Side chains at the interface of a minibinder and a Staphylococcus AMP-binding enzyme

The target is an AMP-binding enzyme from Staphylococcus, possibly a single domain of it: MTVTLRERDDAGIGQLFVKSPMTFSGYLGEASVNEWIATGDYARIENDVLYLKGRVQDRLIIGGKNVYPAVIEQHLKQRPEIVDVVIVRLPHDKLGELAIALYTGPEQLDIQAVRHWLSSRVSRYEIPSKFIYVATLPYTESGKVSRKMAQTCYERGDYQ

The starting binder is: MSDSDDSISLRVLRLFDEGMRRLQREGYQFTEREYVDDLEEVIDARRDGGDPEEVFRRILRRR

Predicted starting complex, target first:
Amino acid sequence: MTVTLRERDDAGIGQLFVKSPMTFSGYLGEASVNEWIATGDYARIENDVLYLKGRVQDRLIIGGKNVYPAVIEQHLKQRPEIVDVVIVRLPHDKLGELAIALYTGPEQLDIQAVRHWLSSRVSRYEIPSKFIYVATLPYTESGKVSRKMAQTCYERGDYQ
Amino acid sequence: MSDSDDSISLRVLRLFDEGMRRLQREGYQFTEREYVDDLEEVIDARRDGGDPEEVFRRILRRR
């Protein structure tokens, strides 16, 4: 099996494709038709390690820059006062999209302190434009926050 | 790496592919869709709080 990244950006992040020497059934007797398989992931590869950046459909474009919600969430979860966090998107006429952070915890954050802390860890485009304190977030069966459900709840006004 | 990093060794993906190829040599037939679905389950294990290597071994055992 081999892997490649397609349409890589300046940070070396691209769409993950894999190629297997396996033959697949369902083709007209031809054993070797499909070579490269799209996984639907954004990734970077370094030293034989695949660093997943998120699903292709989850990527934001903010001010012409790629923003990966999972990367922002990973940083924010290092804060002891945040229990769970999820980034949802909001359309914006000039920037394309905005990143909105929905978070749970024992109390509301000091938003200015959190933004300052983030500014040394992520790019300006990756700092959420708004932080919304919520009582609960929707969870998958594995106990992870569901971005898809959180996005739906946000769009219908559940976190206003 | 932190516990929130979604990283996976390419060695794990290669071992998955080798296991699937072994099953094919033993007479199992796979569509491309079936291969992709199983591969994505291994890749997604970190997102779902699982261990990609445990997921890959489970997939191979169920065959």

All structures here, and the effects of all replacements, come from computer prediction rather than measurement.

Problem: Round 1 makes S4H+R14N+R46D in the starting binder, the first template. Is predicted binding stronger or weaker?

Solution: Weaker. On the first helix, R14 trades a salt bridge with target D48 for a hydrogen bond from N14 to the backbone of target M1. Loop residue H4 rests against target H75, and position 46 makes no steady contact in either form. The lost charge pair may matter, but its effect is not isolated.

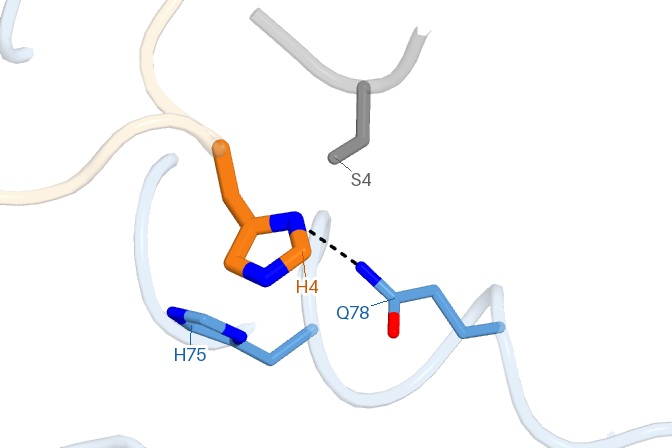
S4H near target H75 and Q78, with the old binder overlaid on the new pose, the old side chain gray, the new one orange and target residues blue. Throughout, dashed lines are the polar contacts of just the one model drawn; the text follows the consensus of the predictions, so the two can differ.

Problem: Does round 2's L10I+R47M+R61A variant outperform the template in predicted binding?

Solution: Yes, and it becomes the template. On the second helix, R47 pairs with target D41 but sits near the like charge of target R55. M47 instead lies against target L52, and this hydrophobic contact without repulsion plausibly helps. I10 keeps leucine's contacts with target V3 and D48, position 61 stays off the interface, and binder D48 now meets target K144.

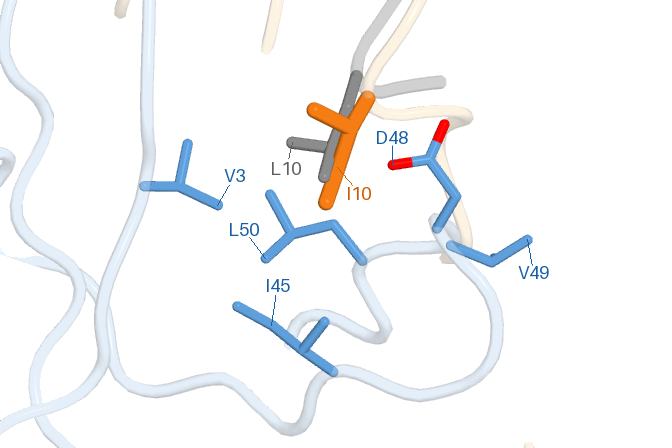
L10I among target V3, D48 and L50.

Problem: In round 3, is I8F+T31I+I43L expected to strengthen binding?

Solution: No, it gets far weaker. In the binder's strand, F8 keeps the backbone hydrogen bond to target L50 and reaches target L52 too. L43 still touches target L52, and I31 remains marginal. Binder F30 gains contact with target F24 but loses a hydrogen bond to target S25. The ring at 8 may be too bulky, though the contacts hardly explain so large a drop.

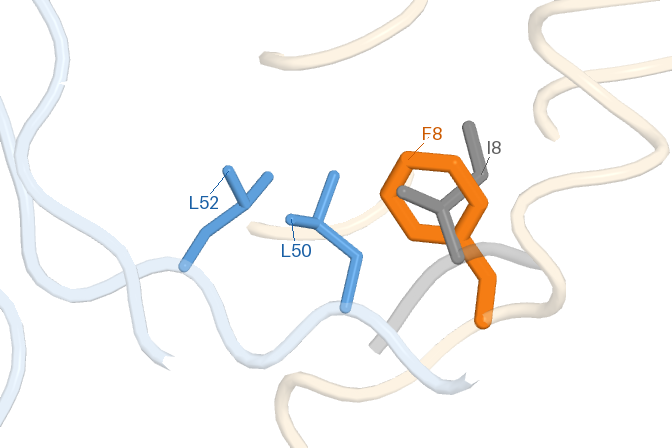
I8F beside target L50 and L52.

Problem: Briefly, what does round 4's D3L+I8L+R21Q do to predicted binding?

Solution: Very little, so the template stays. L3 gives up aspartate's salt bridges with target R44 and K53. L8 keeps the backbone bond to target L50 without packing against it, and Q21 covers target P21 and M22 as arginine does. The salt bridges near the binder's N terminus therefore seem dispensable.

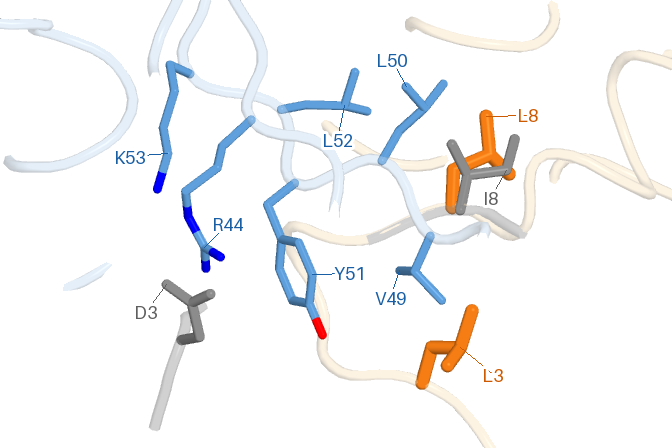
I8L and D3L, with target R44, L50 and K53.

Problem: True or false: with round 5's F30R+E32D+Y35H, the binder is predicted to bind less well than the template.

Solution: True, far less well, and no reliable complex emerges. In the template, loop residue F30 covers target M22, while E32 and Y35 on the second helix lie against target F24 and I37. Charged or smaller side chains probably suit this largely hydrophobic patch poorly.

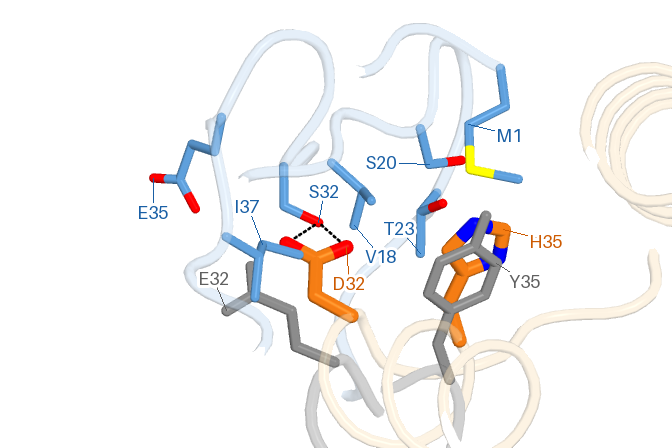
E32D and Y35H near target S20, E35 and I37.

Problem: Round 6 brings I8D+D17F+D44Q. Which word fits its predicted binding, stronger or weaker?

Solution: Weaker, by a wide margin, and the binder sits differently. D8 loses both the packing and the backbone bond to target L50. F17 meets target T39, abandoning aspartate's contacts with target M1 and S20, while position 44 stays peripheral. A charge beside the target's leucines may unseat the binder's strand, and phenylalanine cannot replace the hydrogen bond to target S20.

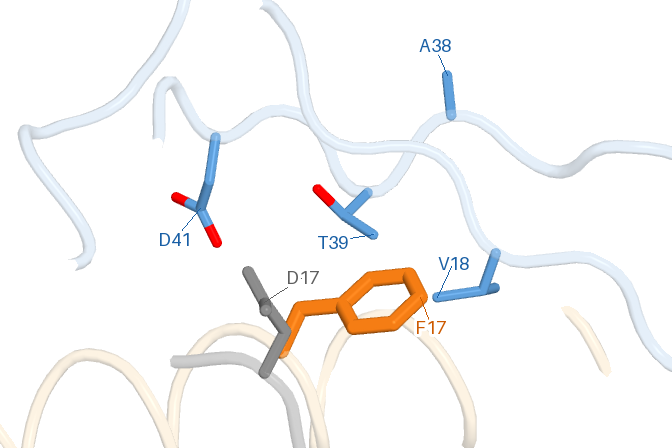
D17F near target V18 and T39, with the old binder overlaid on the new pose.

Problem: Is the I10N+F30D+E32Y variant of round 7 predicted to outperform the template?

Solution: No, it falls far behind, with no dependable placement on the target. Polar residues replace I10, which sits against target V3, and F30, which covers target M22, while a large ring arrives beside target F24 and I37. Removing hydrophobic contacts from two separate areas is a likely cause.

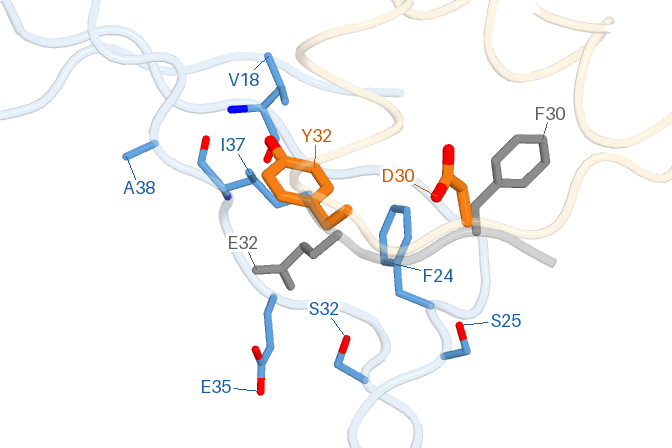
E32Y and F30D near target F24, S25 and I37, with the variant overlaid on the template's pose.

Problem: Does M20Y+E32I+E40D, in round 8, strengthen predicted binding?

Solution: No, it weakens it greatly. I32 still lies against target F24 and I37, but lacks glutamate's hydrogen bond to target S32. Y20 keeps the contact with target M22, and D40 keeps the salt bridge to target R55 while losing touch with target T39. Binder Y35 also leaves target S20. These modest changes do not identify a culprit.

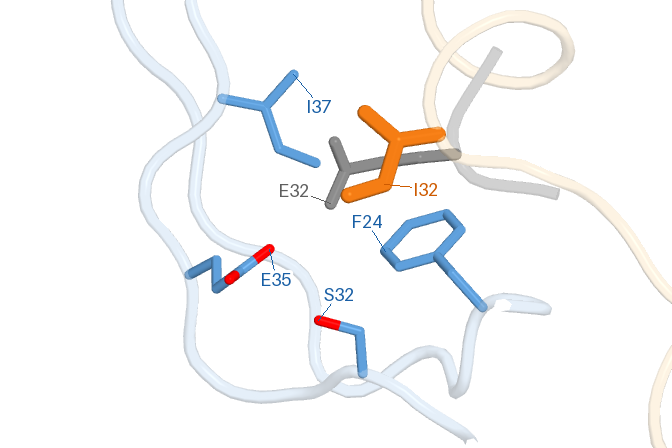
E32I among target F24, S32, E35 and I37.

Problem: Round 9 tries D5S+I10K+Q24L. In brief, what is the predicted effect on binding?

Solution: It is severely impaired, and the binder has no trustworthy position. Lysine puts a charge where I10 meets target V3, and leucine cannot make Q24's hydrogen bond to the backbone of target T23. D5 only grazes target Q74 in the template, so the other two replacements are likelier causes.

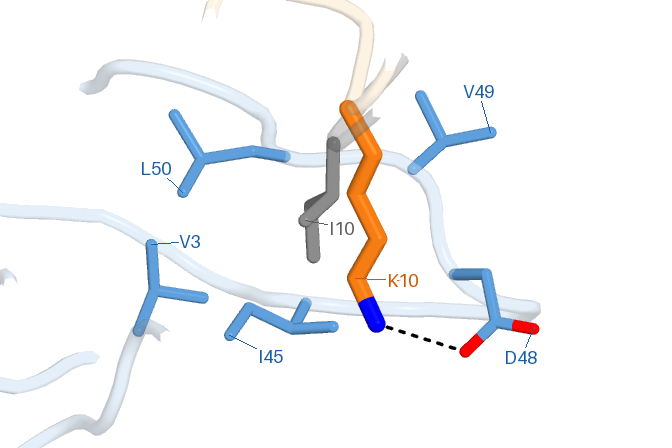
I10K beside target V3, D48 and L50.

Problem: True or false: round 10's F30Y+T31V+D48E lowers predicted binding.

Solution: True, and sharply, leaving the bound arrangement uncertain. Each replacement looks mild. Y30 adds a hydroxyl to the ring covering target M22, V31 removes one near target F24 and S25, and E48 lengthens the acid paired with target K144. The fit may be tight at one of these sites, but no contacts are available to confirm it.

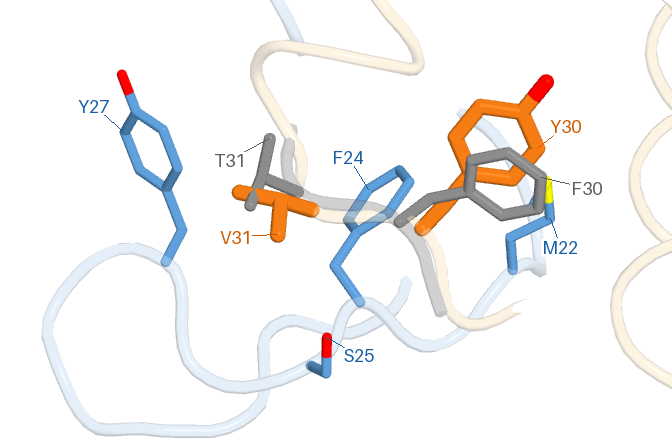
F30Y and T31V near target M22, F24 and S25.

Problem: With D6G+I8L+R46S in round 11, is the modelled binding stronger or weaker?

Solution: Stronger, and all three replacements enter the template. G6 keeps the backbone bond to target L52, and L8 now lies against both target L50 and L52. S46 brushes the target, and binder M47 gains a backbone hydrogen bond to target Q74. Since I8L brings no gain in round 4, its partners may matter, perhaps because glycine's flexibility lets the strand settle.

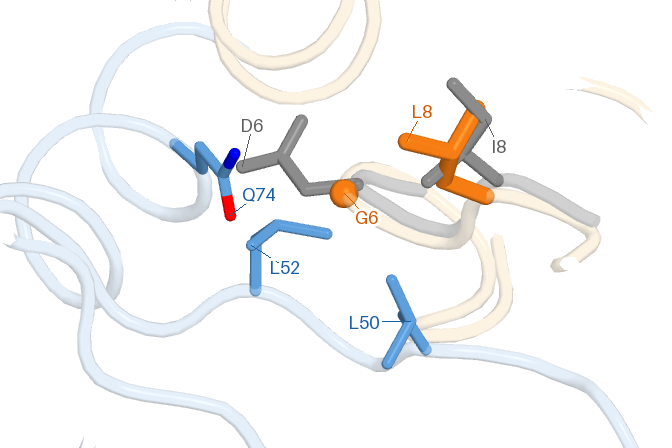
D6G and I8L, with target L50, L52 and Q74.

Problem: Does the M1N+Y35L+L39Y variant of round 12 beat the template in predicted binding?

Solution: No, it does much worse and cannot be placed with confidence. Binder M1 has no steady contact to lose, but Y35 spans target M22 and F24, and L39 touches target V18. Shrinking one side chain and enlarging its neighbor on the helix probably spoils the fit to this hydrophobic surface.

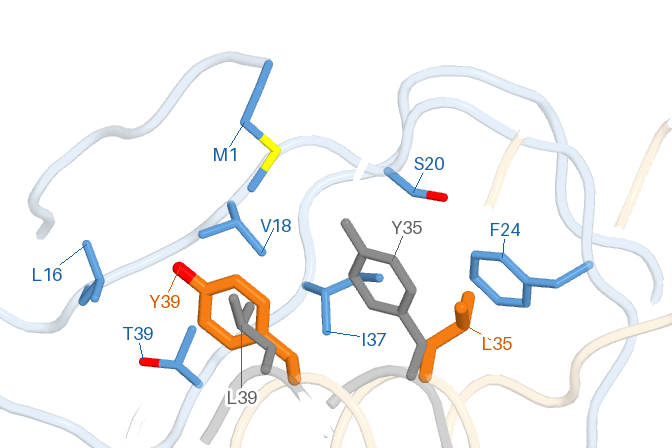
Y35L and L39Y near target V18, F24 and I37.

Problem: Is round 13's D5E+L13F+D48Q computed to strengthen binding?

Solution: No, binding is much weaker. F13, on the first helix, extends beyond target L50 to target M1, V3 and L16, and E5 rests on target Q74. However, neutral Q48 loses the salt bridge with target K144, and binder R14 loses its own with target D48. The added packing apparently fails to compensate, or the ring itself crowds the site.

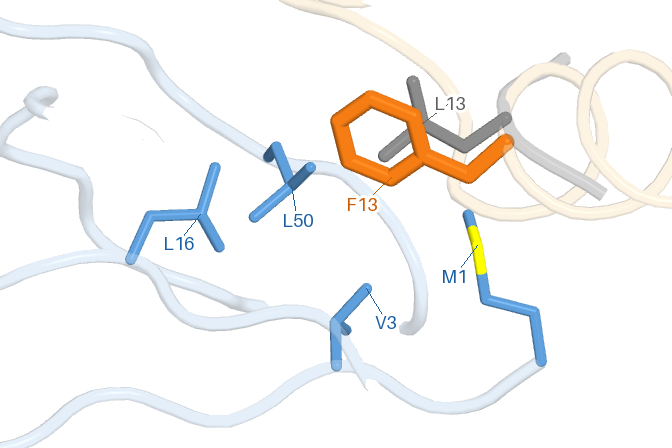
L13F among target M1, V3, L16 and L50.

Problem: Briefly, how does G6W+Q24S+M47T affect predicted binding in round 14?

Solution: It impairs it. W6 keeps the backbone bond to target L52 but adds no packing. Short S24 only skims target M22 and T23, and T47 loses methionine's contacts with target L52 and Q74. Binder M20 also leaves target M22. Lost reach probably outweighs the salt bridges that binder D3 regains with target R44 and K53.

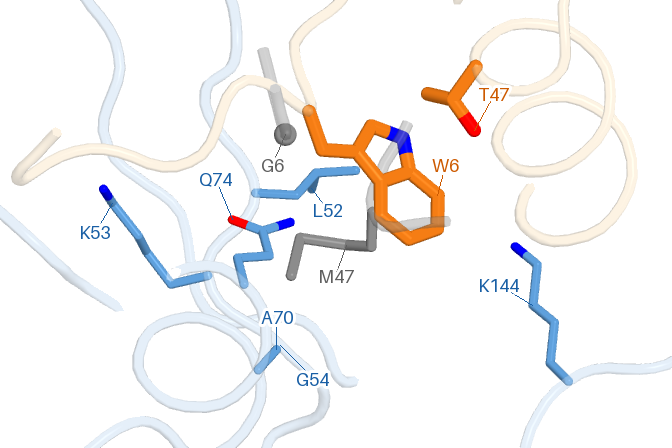
G6W and M47T, with target L52, Q74 and K144.

Problem: True or false: with L13Q+Q29E+Y35S, round 15's binder is expected to bind less well than the template.

Solution: True, by a large margin, and no convincing complex forms. Glutamine makes position 13 polar beside target L50, and serine removes the ring that covers target M22 and F24. Q29 is only marginally in contact, so the loss of hydrophobic packing is the likelier explanation.

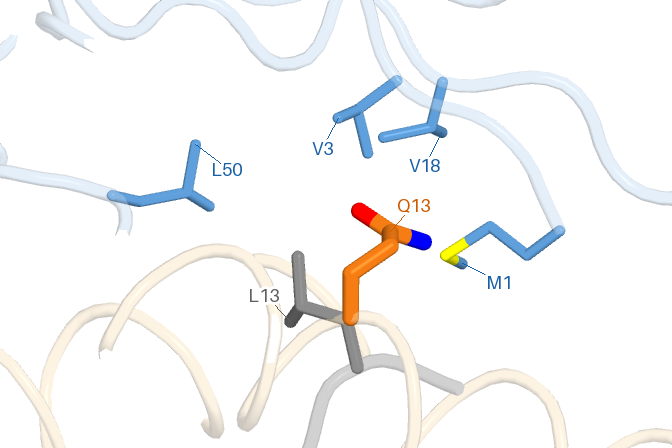
L13Q near target V3 and L50, with the variant overlaid on the template's pose.

Problem: Round 16 makes R14L+E40D+I43L. Is predicted binding stronger or weaker?

Solution: Neither; it is about equal, and the template stays. L14 swaps the salt bridge with target D48 for packing against target M1. D40 still pairs with target R55, and L43 still touches target L52, although binder I10 and L13 lose some packing. R14's salt bridge thus seems replaceable, and E40D and I43L are unlikely to explain rounds 8 and 3 by themselves.

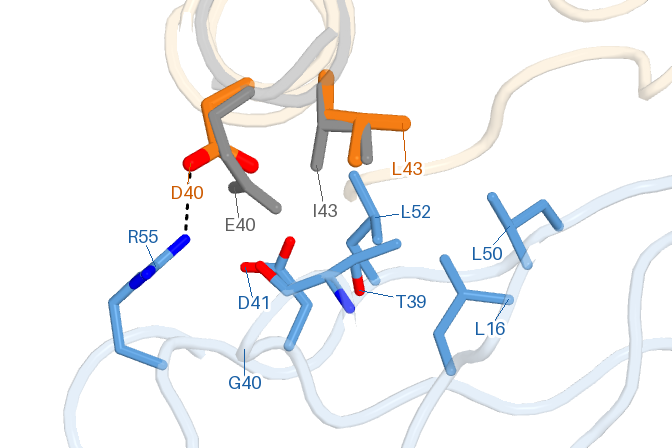
E40D and I43L near target D41, L52 and R55.

Problem: Is round 17's M1S+L13Q+E32F variant predicted to outperform the template?

Solution: No, it underperforms badly, and its position on the target is unresolved. Position 1 has no steady contact in the template. Q13 again brings a polar group toward target L50, and F32 puts a rigid ring where glutamate lies along target F24 and I37. Either could be responsible.

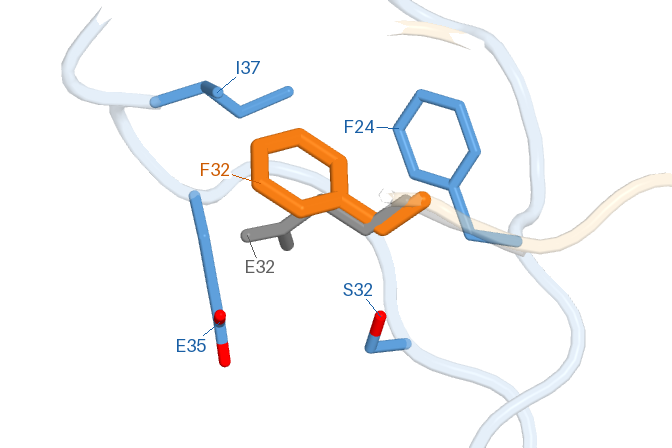
E32F near target F24, E35 and I37, with the variant overlaid on the template's pose.

Problem: In round 18, does S7E+E32K+E40R strengthen predicted binding?

Solution: Yes, and this variant becomes the template. K32 keeps the packing on target F24 and I37 and adds a salt bridge with target E35. R40 pairs with target D41, which glutamate repels, and bonds to the backbone of target T39, though it now lies against the like-charged target R55. E7 touches target Y51 as serine does. Matching the target's acids plausibly helps, despite some lost packing by binder L13 and L39.

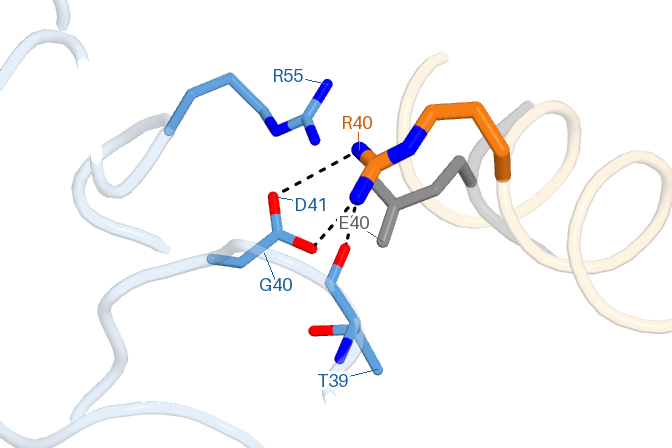
E40R among target T39, D41 and R55.

Problem: In short, what does round 19's I10L+F30I+K32E do to predicted binding?

Solution: Almost nothing, so the template stays. L10 makes the same contacts as isoleucine. I30 still covers target M22 and keeps one backbone bond to target S25, suggesting that this position needs hydrophobicity more than a ring. E32 keeps its packing but loses the salt bridge to target E35, hinting that round 18's gain does not depend on K32.

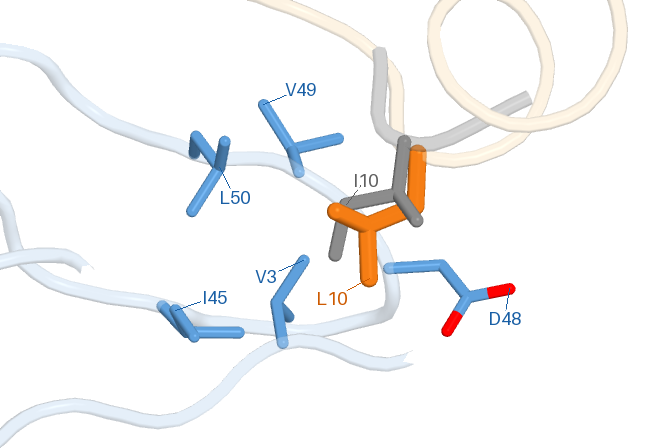
I10L among target V3, D48 and L50.

The best design overall comes from round 18 and carries D6G+S7E+I8L+L10I+E32K+E40R+R46S+R47M+R61A. It has a confidently modelled interface and is predicted to bind far better than the starting binder.

Its sequence is: MSDSDGELSIRVLRLFDEGMRRLQREGYQFTKREYVDDLREVIDASMDGGDPEEVFRRILARR

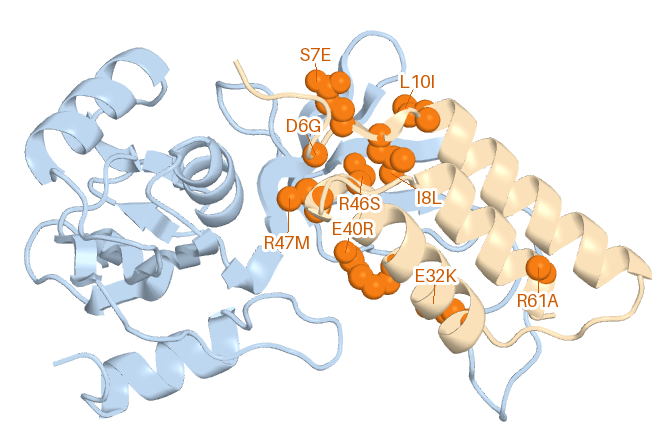
The final complex, with the target pale blue, the binder pale orange and the side chains that differ from the start as orange spheres.

Because replacements always come in threes, what this target wants is inferred from patterns. The predictions favor a short binder strand whose backbone pairs with target L50 and L52, with glycine at 6 and leucine or isoleucine at 8. They favor aliphatic side chains at binder positions 10, 13, 43 and 47, facing target M1, V3, L50 and L52. Over target M22, F24 and I37, they favor phenylalanine or isoleucine at 30, tyrosine at 35, and long, flexible lysine or glutamate at 32.

Among polar contacts, the predictions favor binder R40 facing target D41, binder D48 facing target K144, and the hydrogen bonds of binder D17 and Q24. The salt bridges of binder D3 and R14 appear less important. The changes to avoid, on this evidence, are polar or charged residues at 8, 10, 13 and 30, aromatic rings at 8, 13 and 32, and smaller side chains at 35.